# Tuning a nanobody against a gibberellin regulated protein

The starting design is a nanobody that rests mainly on CDR2 and CDR3 against its target, a gibberellin regulated protein from Synechococcales (possibly one domain of it).

Target: MNRLTLVLVLLAAGCLASGTARAQDYDMFPSKAAAEQRAKELKCSGVFAMGKDWMPCQNFEAYQKAVSKEK

Starting binder: QVQLVESGGGLVQPGGSLRLSCAASGFTFSDALLTWVRQAPGKGPEWIAVIDSVLRMFHTDSTKGRFTISRDNAKNTLYLQMTSLKPEDTALYYCAKNNMSSSEIEYRGPGTQVTVSS

Folding the sequences together gives this model.
């Protein structure tokens, strides 16, 4: 009974958690594929490496322009 | 002439805290993308935190929740607040200014040593 009630409450509350509020974070990823997917979302092309991590877009300048335009 | 000079390193016990500072001059600090990089002996450099001119930040997963990058544009100073320090955090920590077009380190400081041991 209590577990089913908690599940229903969590499902209803799911609409309230429509985003971990990652306000103003840079997008760096451990995989190239994740950075490529993020570049598609940002509508920029390419990715670049930061050590063993990856950033979307061709460079920091392109990334900053793209993310500033994102709704 | 660009200068970046780190301070605040030292010997600390596991679980301890340190605040690193990076004093900057010779460029428009408020416009710069700034990073903290660490390098342990015999290892390659690790980018651990990034902050840009509008305070967008990144923290690498290994230090996320423990280290926090910040900047004070009025003092031309970059900070790294470190908490819950572990022996594996032992490294030379340096700040860097990255080139926006090439994305490579343009300028870097000599670094400050952080040693975490019991």
């Amino acid at each position: 009974m209590n577990r089913l009630t908690l599940v229903l409450v969590l499902l209803a509350a799911g609409c309230l958690a429509s985003g971990t509020a990652r306000a103003q974070d840079y997008d760096m990823f451990p995989s190239k594929a994740a950075a490529e997917q993020r570049a598609k979302e940002l509508k920029c092309s390419g990715v670049f490496a930061m050590g063993k991590d990856w950033m979307p877009c061709q460079n920091f300048e392109a990334y900053q322009k793209a993310v500033s335009k994102e709704k | 002439q660009v200068q970046l000079v780190e301070s605040g390193g030292g010997l600390v016990q596991p679980g301890g805290s340190l605040r690193l500072s990076c004093a900057a001059s010779g460029f428009t600090f408020s416009d710069a993308l700034l990073t903290w990089v660490r390098q342990a002996p015999g290892k390659g450099p690790e980018w651990i935190a990034v902050i840009d001119s509008v305070l967008r930040m990144f923290h690498t997963d290994s230090t996320k929740g423990r280290f926090t990058i910040s900047r004070d544009n009025a003092k031309n100073t970059l900070y790294l607040q470190m908490t819950s320090l572990k022996p594996e955090d032992t490294a030379l920590y340096y700040c860097a200014k990255n080139n926006m077009s090439s994305s490579e380190i343009e300028y870097r400081g000599p670094g400050t040593q952080v040693t975490v041991s019991s």

Binder CDR2 lies along target loop residues Tyr26 and Met28, while CDR3 meets target Phe48, on a strand, and Phe60, Glu61 and Gln64, in a helix. All structures and outcomes here are computed, not measured. Numbering is sequential along each chain, without an antibody scheme. Every mutation is in the binder, and each variant is compared with the template, the best design so far.

## Variant 1

Problem: How does p.Leu55Val/p.Asn98Gly, in CDR2 and CDR3, fare?

Solution: It ranks lower, so the starting design stays. Neither original residue touches the target consistently, and the variant cannot be placed reliably, so contacts do not explain the drop.

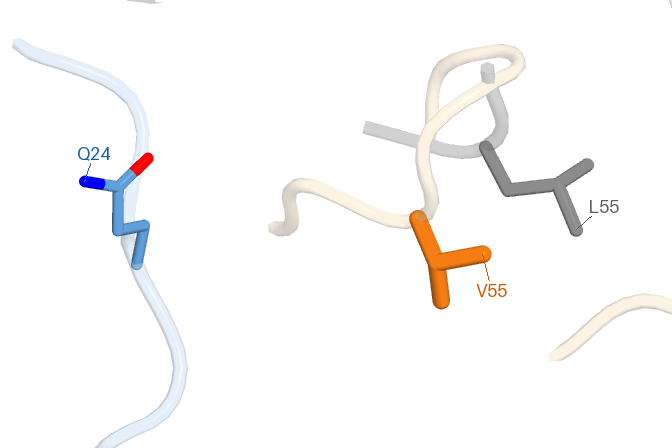
Mutation p.Leu55Val, old side chain gray and new orange, with target Gln24 in blue. In every panel, a dashed line is a polar contact in that particular model; only those that persist from model to model count as bonds in the text.

## Variant 2

Problem: What does p.Arg56Met/p.Ser103Asn, in CDR2 and CDR3, do?

Solution: The variant ranks higher and becomes the template. In a shifted pose, binder Met56 keeps target Tyr26 and Val67 and adds Asp25. Binder Ser103 hydrogen-bonds to the target backbone at Phe60, whereas asparagine's longer amide also reaches it at Gln58. That may help, though neither mutation is tested alone.

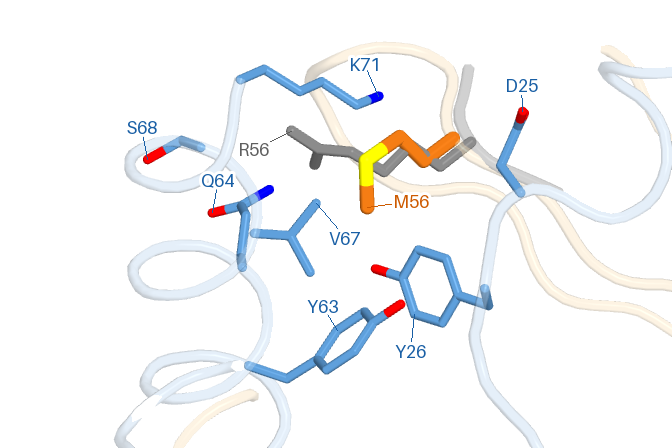
Mutation p.Arg56Met with target Asp25, Tyr26 and Val67.

## Variant 3

Problem: Where does p.Asn103Phe, in CDR3, rank?

Solution: Far lower, and it is dropped. No dependable pose emerges. Phenylalanine is bulky and its ring cannot reproduce asparagine's hydrogen bonds to the target backbone, which probably accounts for the fall.

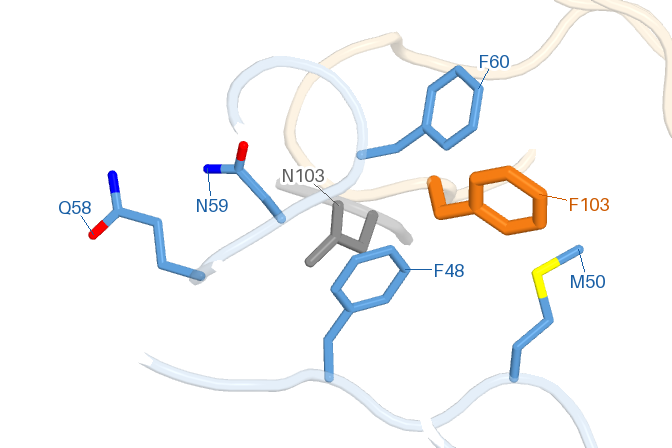
Mutation p.Asn103Phe with target Phe48, Gln58 and Phe60.

## Variant 4

Problem: What follows from p.Ser53Asn/p.Asn98Ile, in CDR2 and CDR3?

Solution: The pair ranks higher and is carried forward. Binder Asn53 preserves serine's hydrogen bond to target Gln64. Binder Ile98 packs against target Phe60, where asparagine has no stable partner, and binder Phe58 gains target Met55, Phe60 and Tyr63. Better hydrophobic packing may outweigh some lost contact with target Tyr26.

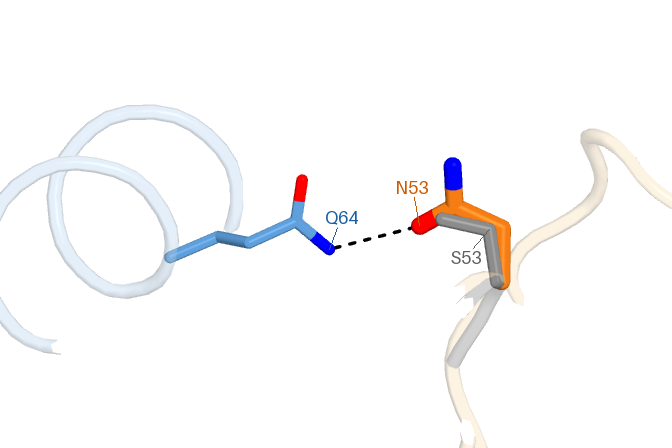
Mutation p.Ser53Asn with target Gln64.

## Variant 5

Problem: How does p.Leu33Asp/p.Ser101Gly, in CDR1 and CDR3, compare?

Solution: It ranks far lower and is discarded. Its pose is uncertain. Aspartate puts a charge where leucine meets target Phe60, and glycine lacks the hydroxyl that bonds to target Glu61. Either could be responsible.

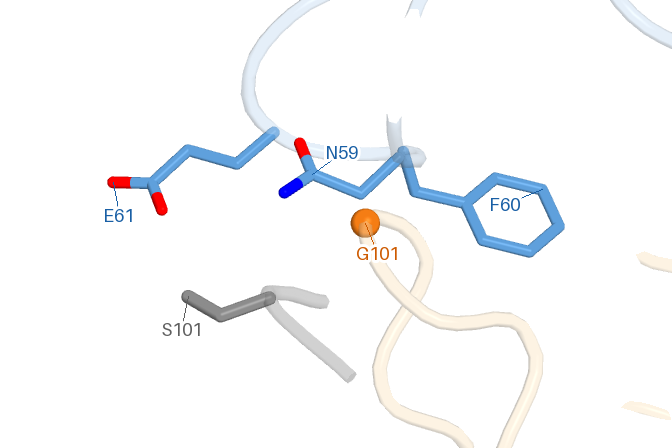
Mutation p.Ser101Gly, laid onto the earlier pose, with target Asn59, Phe60 and Glu61.

## Variant 6

Problem: What is the effect of p.His59Arg, in CDR2?

Solution: The rank hardly moves, so histidine stays. Its hydrogen bonds and packing with target Asp25 give way to a salt bridge with the same residue, apparently an even trade.

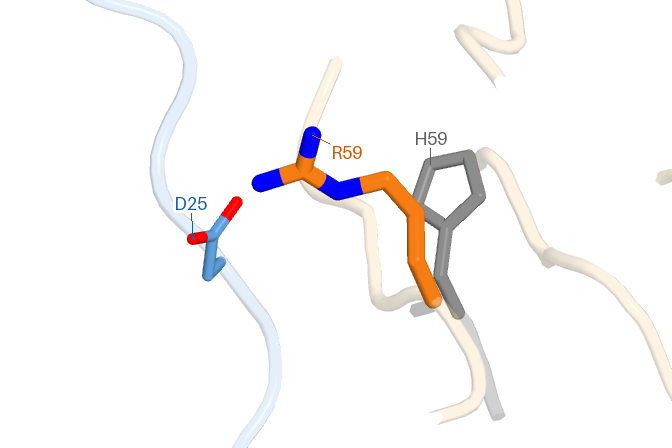
Mutation p.His59Arg with target Asp25.

## Variant 7

Problem: Where does p.Leu33Phe/p.Met57Asn, in CDR1 and CDR2, land?

Solution: Lower than the template, which stands. The larger binder Phe33 touches target Gln64 as well as Phe60. Binder Asn57 keeps the backbone bond to target Tyr26 but loses methionine's packing against target Ala23. The pose shifts and binder Lys64 loses its salt bridge to target Asp25, possibly adding to the cost.

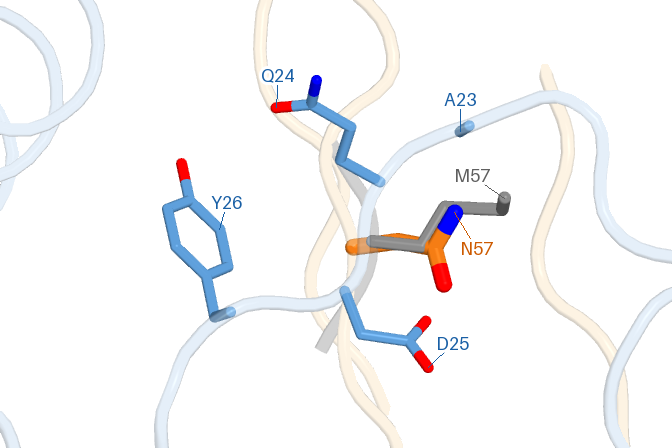
Mutation p.Met57Asn with target Ala23 and Tyr26, the old binder laid onto the new pose.

## Variant 8

Problem: How does p.Ile98Tyr, in CDR3, fare?

Solution: It ranks far lower, and isoleucine stays. Tyrosine still meets target Phe60, but binder Met56, Met57 and Phe58 lose target Tyr63, Ala23 and Phe60, respectively. The larger ring seems to unsettle CDR2 packing.

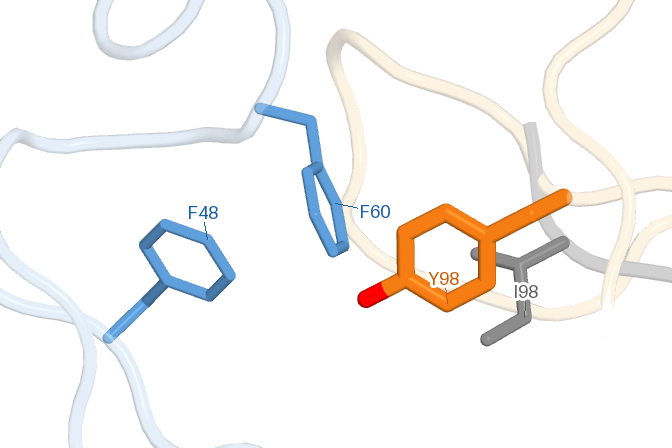
Mutation p.Ile98Tyr with target Phe48 and Phe60.

## Variant 9

Problem: What does p.Leu33Val/p.Asn103Gln, in CDR1 and CDR3, do?

Solution: This variant ranks far lower and is set aside. It has no trustworthy pose. Both mutations conserve chemistry but alter reach: valine may fall short of target Phe60, and glutamine may overshoot the backbone at target Gln58 and Phe60.

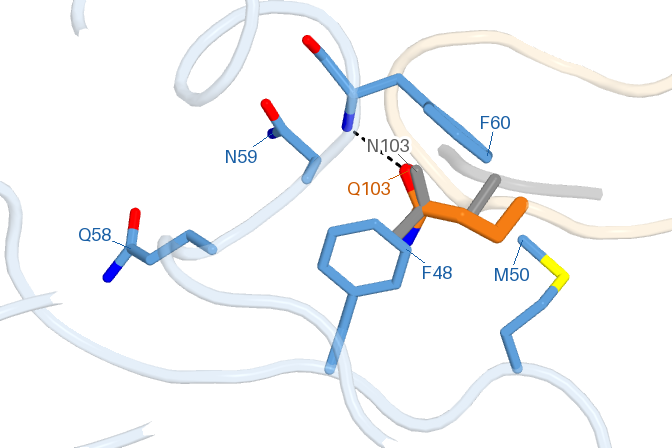
Mutation p.Asn103Gln with target Phe48, Gln58 and Phe60.

## Variant 10

Problem: How does p.His59Gly/p.Asn103Ser, in CDR2 and CDR3, rank?

Solution: Far lower, so neither is kept. Glycine gives up histidine's bonds to target Asp25, and binder Lys64 loses that partner too. Serine holds the target backbone at Phe60 but no longer at Gln58. Losses in both loops probably contribute.

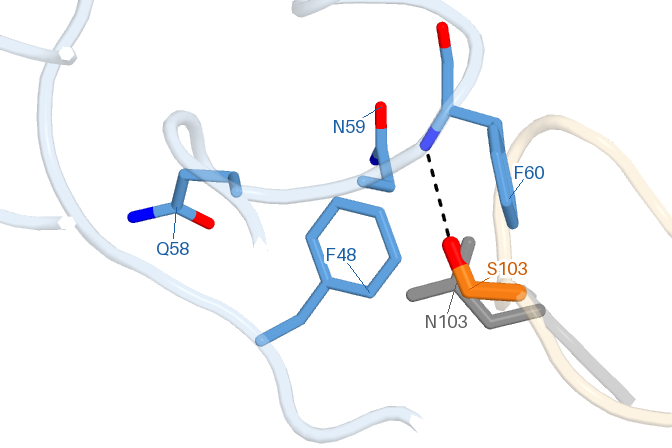
Mutation p.Asn103Ser with target Gln58 and Phe60.

## Variant 11

Problem: What comes of p.Leu55Phe/p.Met100Pro, in CDR2 and CDR3?

Solution: It ranks about level, leaving the template unchanged. Binder position 55 still has no lasting contact. Although the pose shifts, binder Pro100 keeps backbone contact with target Phe60 and Glu61 while losing Gln64, suggesting that the main chain matters more here than methionine's length.

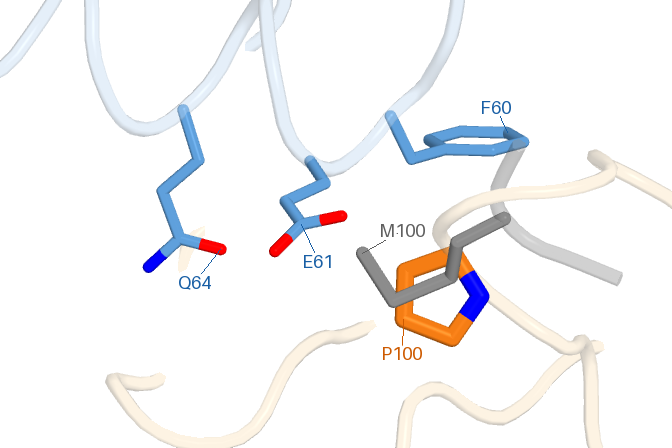
Mutation p.Met100Pro with target Phe60, Glu61 and Gln64.

## Variant 12

Problem: How does p.Val50Tyr/p.Asn103Glu, in CDR2 and CDR3, compare?

Solution: The pair ranks far lower and is dropped. In a shifted pose, binder Tyr50 trades target Phe60 for Tyr26, Met28 and Met50. Binder Glu103 loses the bond to target Gln58, perhaps because a carboxylate cannot donate a hydrogen bond. Binder Phe58 also sheds packing.

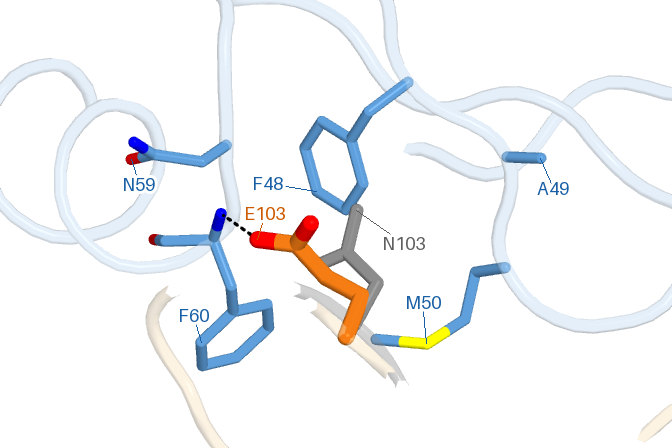
Mutation p.Asn103Glu with target Phe48, Met50 and Phe60, the old binder laid onto the new pose.

## Variant 13

Problem: Where does p.Leu55Val/p.Met56Phe, within CDR2, rank?

Solution: It comes out lower, and the template holds. Binder Val55 gains a backbone bond to target Gln24, while binder Phe56 keeps target Tyr26 but exchanges Tyr63 and Gln64 for Gln24 and Val67. The pose moves and binder Phe58 loses packing, but the same loss is tolerated in variant 11, so the cause is unclear.

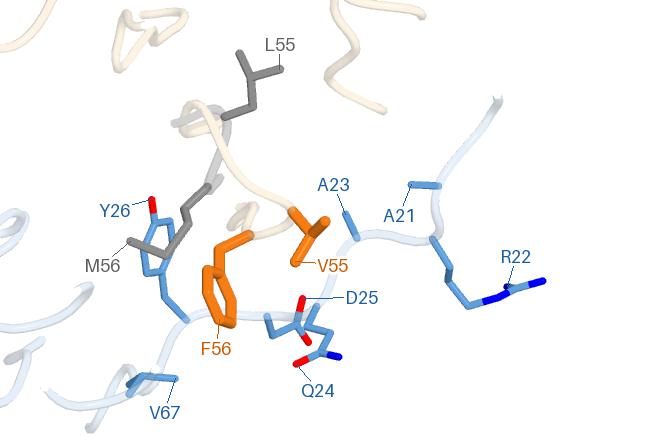
Mutations p.Leu55Val/p.Met56Phe with target Gln24, Tyr26 and Val67.

## Variant 14

Problem: What does p.Met56Val/p.His59Asp, within CDR2, do?

Solution: It ranks far lower and is not kept. The pose shifts, and the shorter binder Val56 retains target Tyr26 but loses Tyr63 and Gln64. Binder Asp59 parts from target Asp25, plausibly because like charges repel.

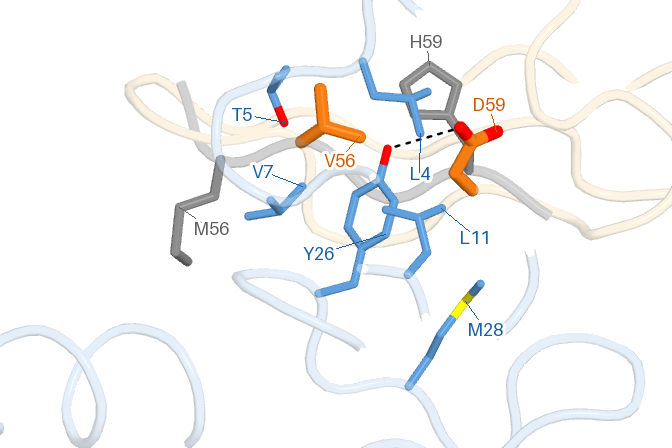
Mutations p.Met56Val/p.His59Asp with target Tyr26 and Met28, the old binder laid onto the new pose.

## Variant 15

Problem: How does p.His59Lys/p.Asn103Thr, in CDR2 and CDR3, fare?

Solution: The template stays, as this variant ranks far lower. Despite its positive charge, binder Lys59 misses target Asp25 and only grazes Tyr26. Binder Thr103 bonds to the target backbone at Ala49 instead of Gln58 and Phe60. Either loss could matter.

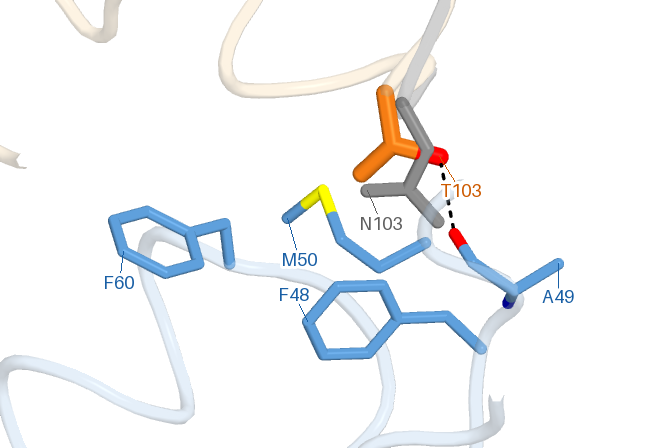
Mutation p.Asn103Thr with target Phe48, Ala49 and Met50, the old binder laid onto the new pose.

## Variant 16

Problem: What follows from p.Leu55Gly/p.Met57Ile, within CDR2?

Solution: The rank is essentially unchanged, and neither is adopted. Binder position 55 remains unengaged. Binder Ile57 only brushes target Gln24 through Tyr26, whereas methionine packs against target Ala23 and pairs backbones with Tyr26. The contacts do not explain why this costs so little.

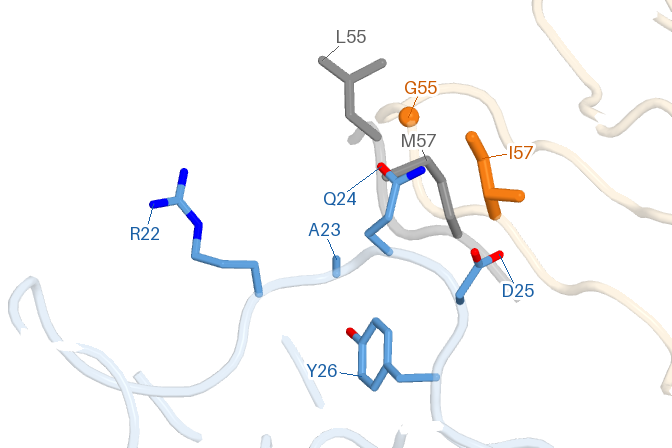
Mutations p.Leu55Gly/p.Met57Ile with target Ala23, Gln24 and Tyr26.

## Variant 17

Problem: What is the effect of p.Met56Arg, in CDR2?

Solution: It ranks higher, giving a new template. Arginine lies against target Tyr26 and Val67 rather than Tyr26, Tyr63 and Gln64, and binder Thr60 gains target Met28 and Asp53. Its long side chain seems to help through packing, as it forms no salt bridge. Since this restores the starting residue, p.Ser103Asn probably drives the gain in variant 2, though the background differs.

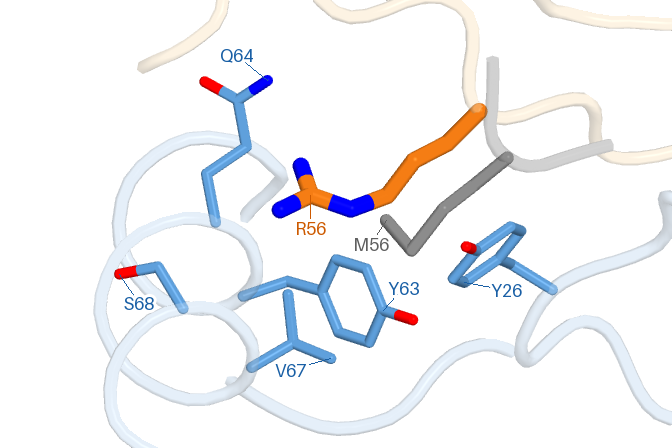
Mutation p.Met56Arg with target Tyr26, Tyr63 and Val67.

## Variant 18

Problem: Where does p.Asp52Asn/p.Ile98Val, in CDR2 and CDR3, rank?

Solution: Far lower, so the template is retained. Binder Asn52 still hydrogen-bonds to target Gln64, but binder Asn53 stops doing so. The shorter binder Val98 loses target Phe60. Both losses are plausible causes.

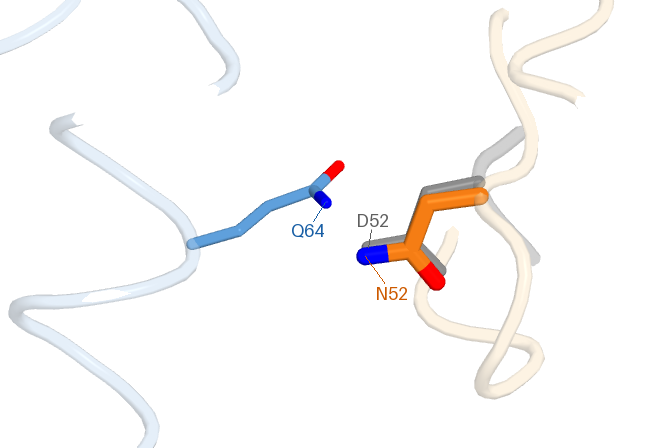
Mutation p.Asp52Asn with target Gln64.

## What this target wants

The best design is variant 17, carrying p.Ser53Asn/p.Asn98Ile/p.Ser103Asn. It ranks far higher than the start, and its interface is predicted with confidence.

Final binder: QVQLVESGGGLVQPGGSLRLSCAASGFTFSDALLTWVRQAPGKGPEWIAVIDNVLRMFHTDSTKGRFTISRDNAKNTLYLQMTSLKPEDTALYYCAKINMSSNEIEYRGPGTQVTVSS

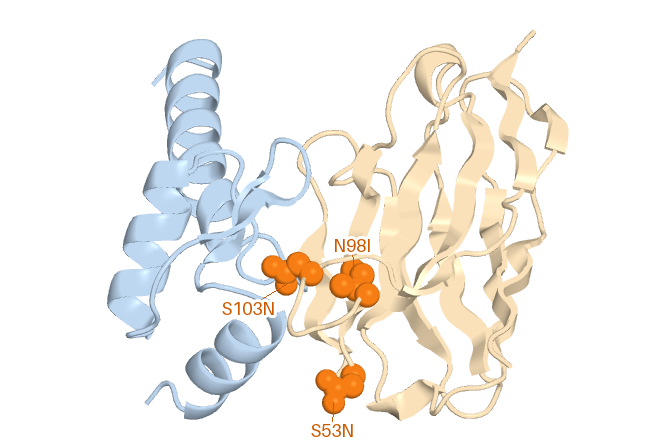
The final complex, target pale blue and binder pale orange, with side chains that differ from the start as orange spheres.

The predictions favor aliphatic side chains of the right size around target Phe60: binder Leu33, Val50 and Ile98. They favor asparagine at binder position 103, bonding to the target backbone at Gln58 and Phe60, alongside binder Ser101 and the backbone of position 100 at target Glu61.

In CDR2, they favor Arg56 against target Tyr26 and Val67, and histidine or arginine at position 59 facing target Asp25. Binder Asp52 and Asn53 bond to target Gln64, while binder Phe58, never varied, supplies aromatic packing.

They disfavor aromatic rings at binder positions 98 and 103. Shortening binder position 98, changing position 33, or placing glycine, aspartate or lysine at 59 also looks risky, as do the other replacements of binder Asn103, although that evidence comes from paired mutations.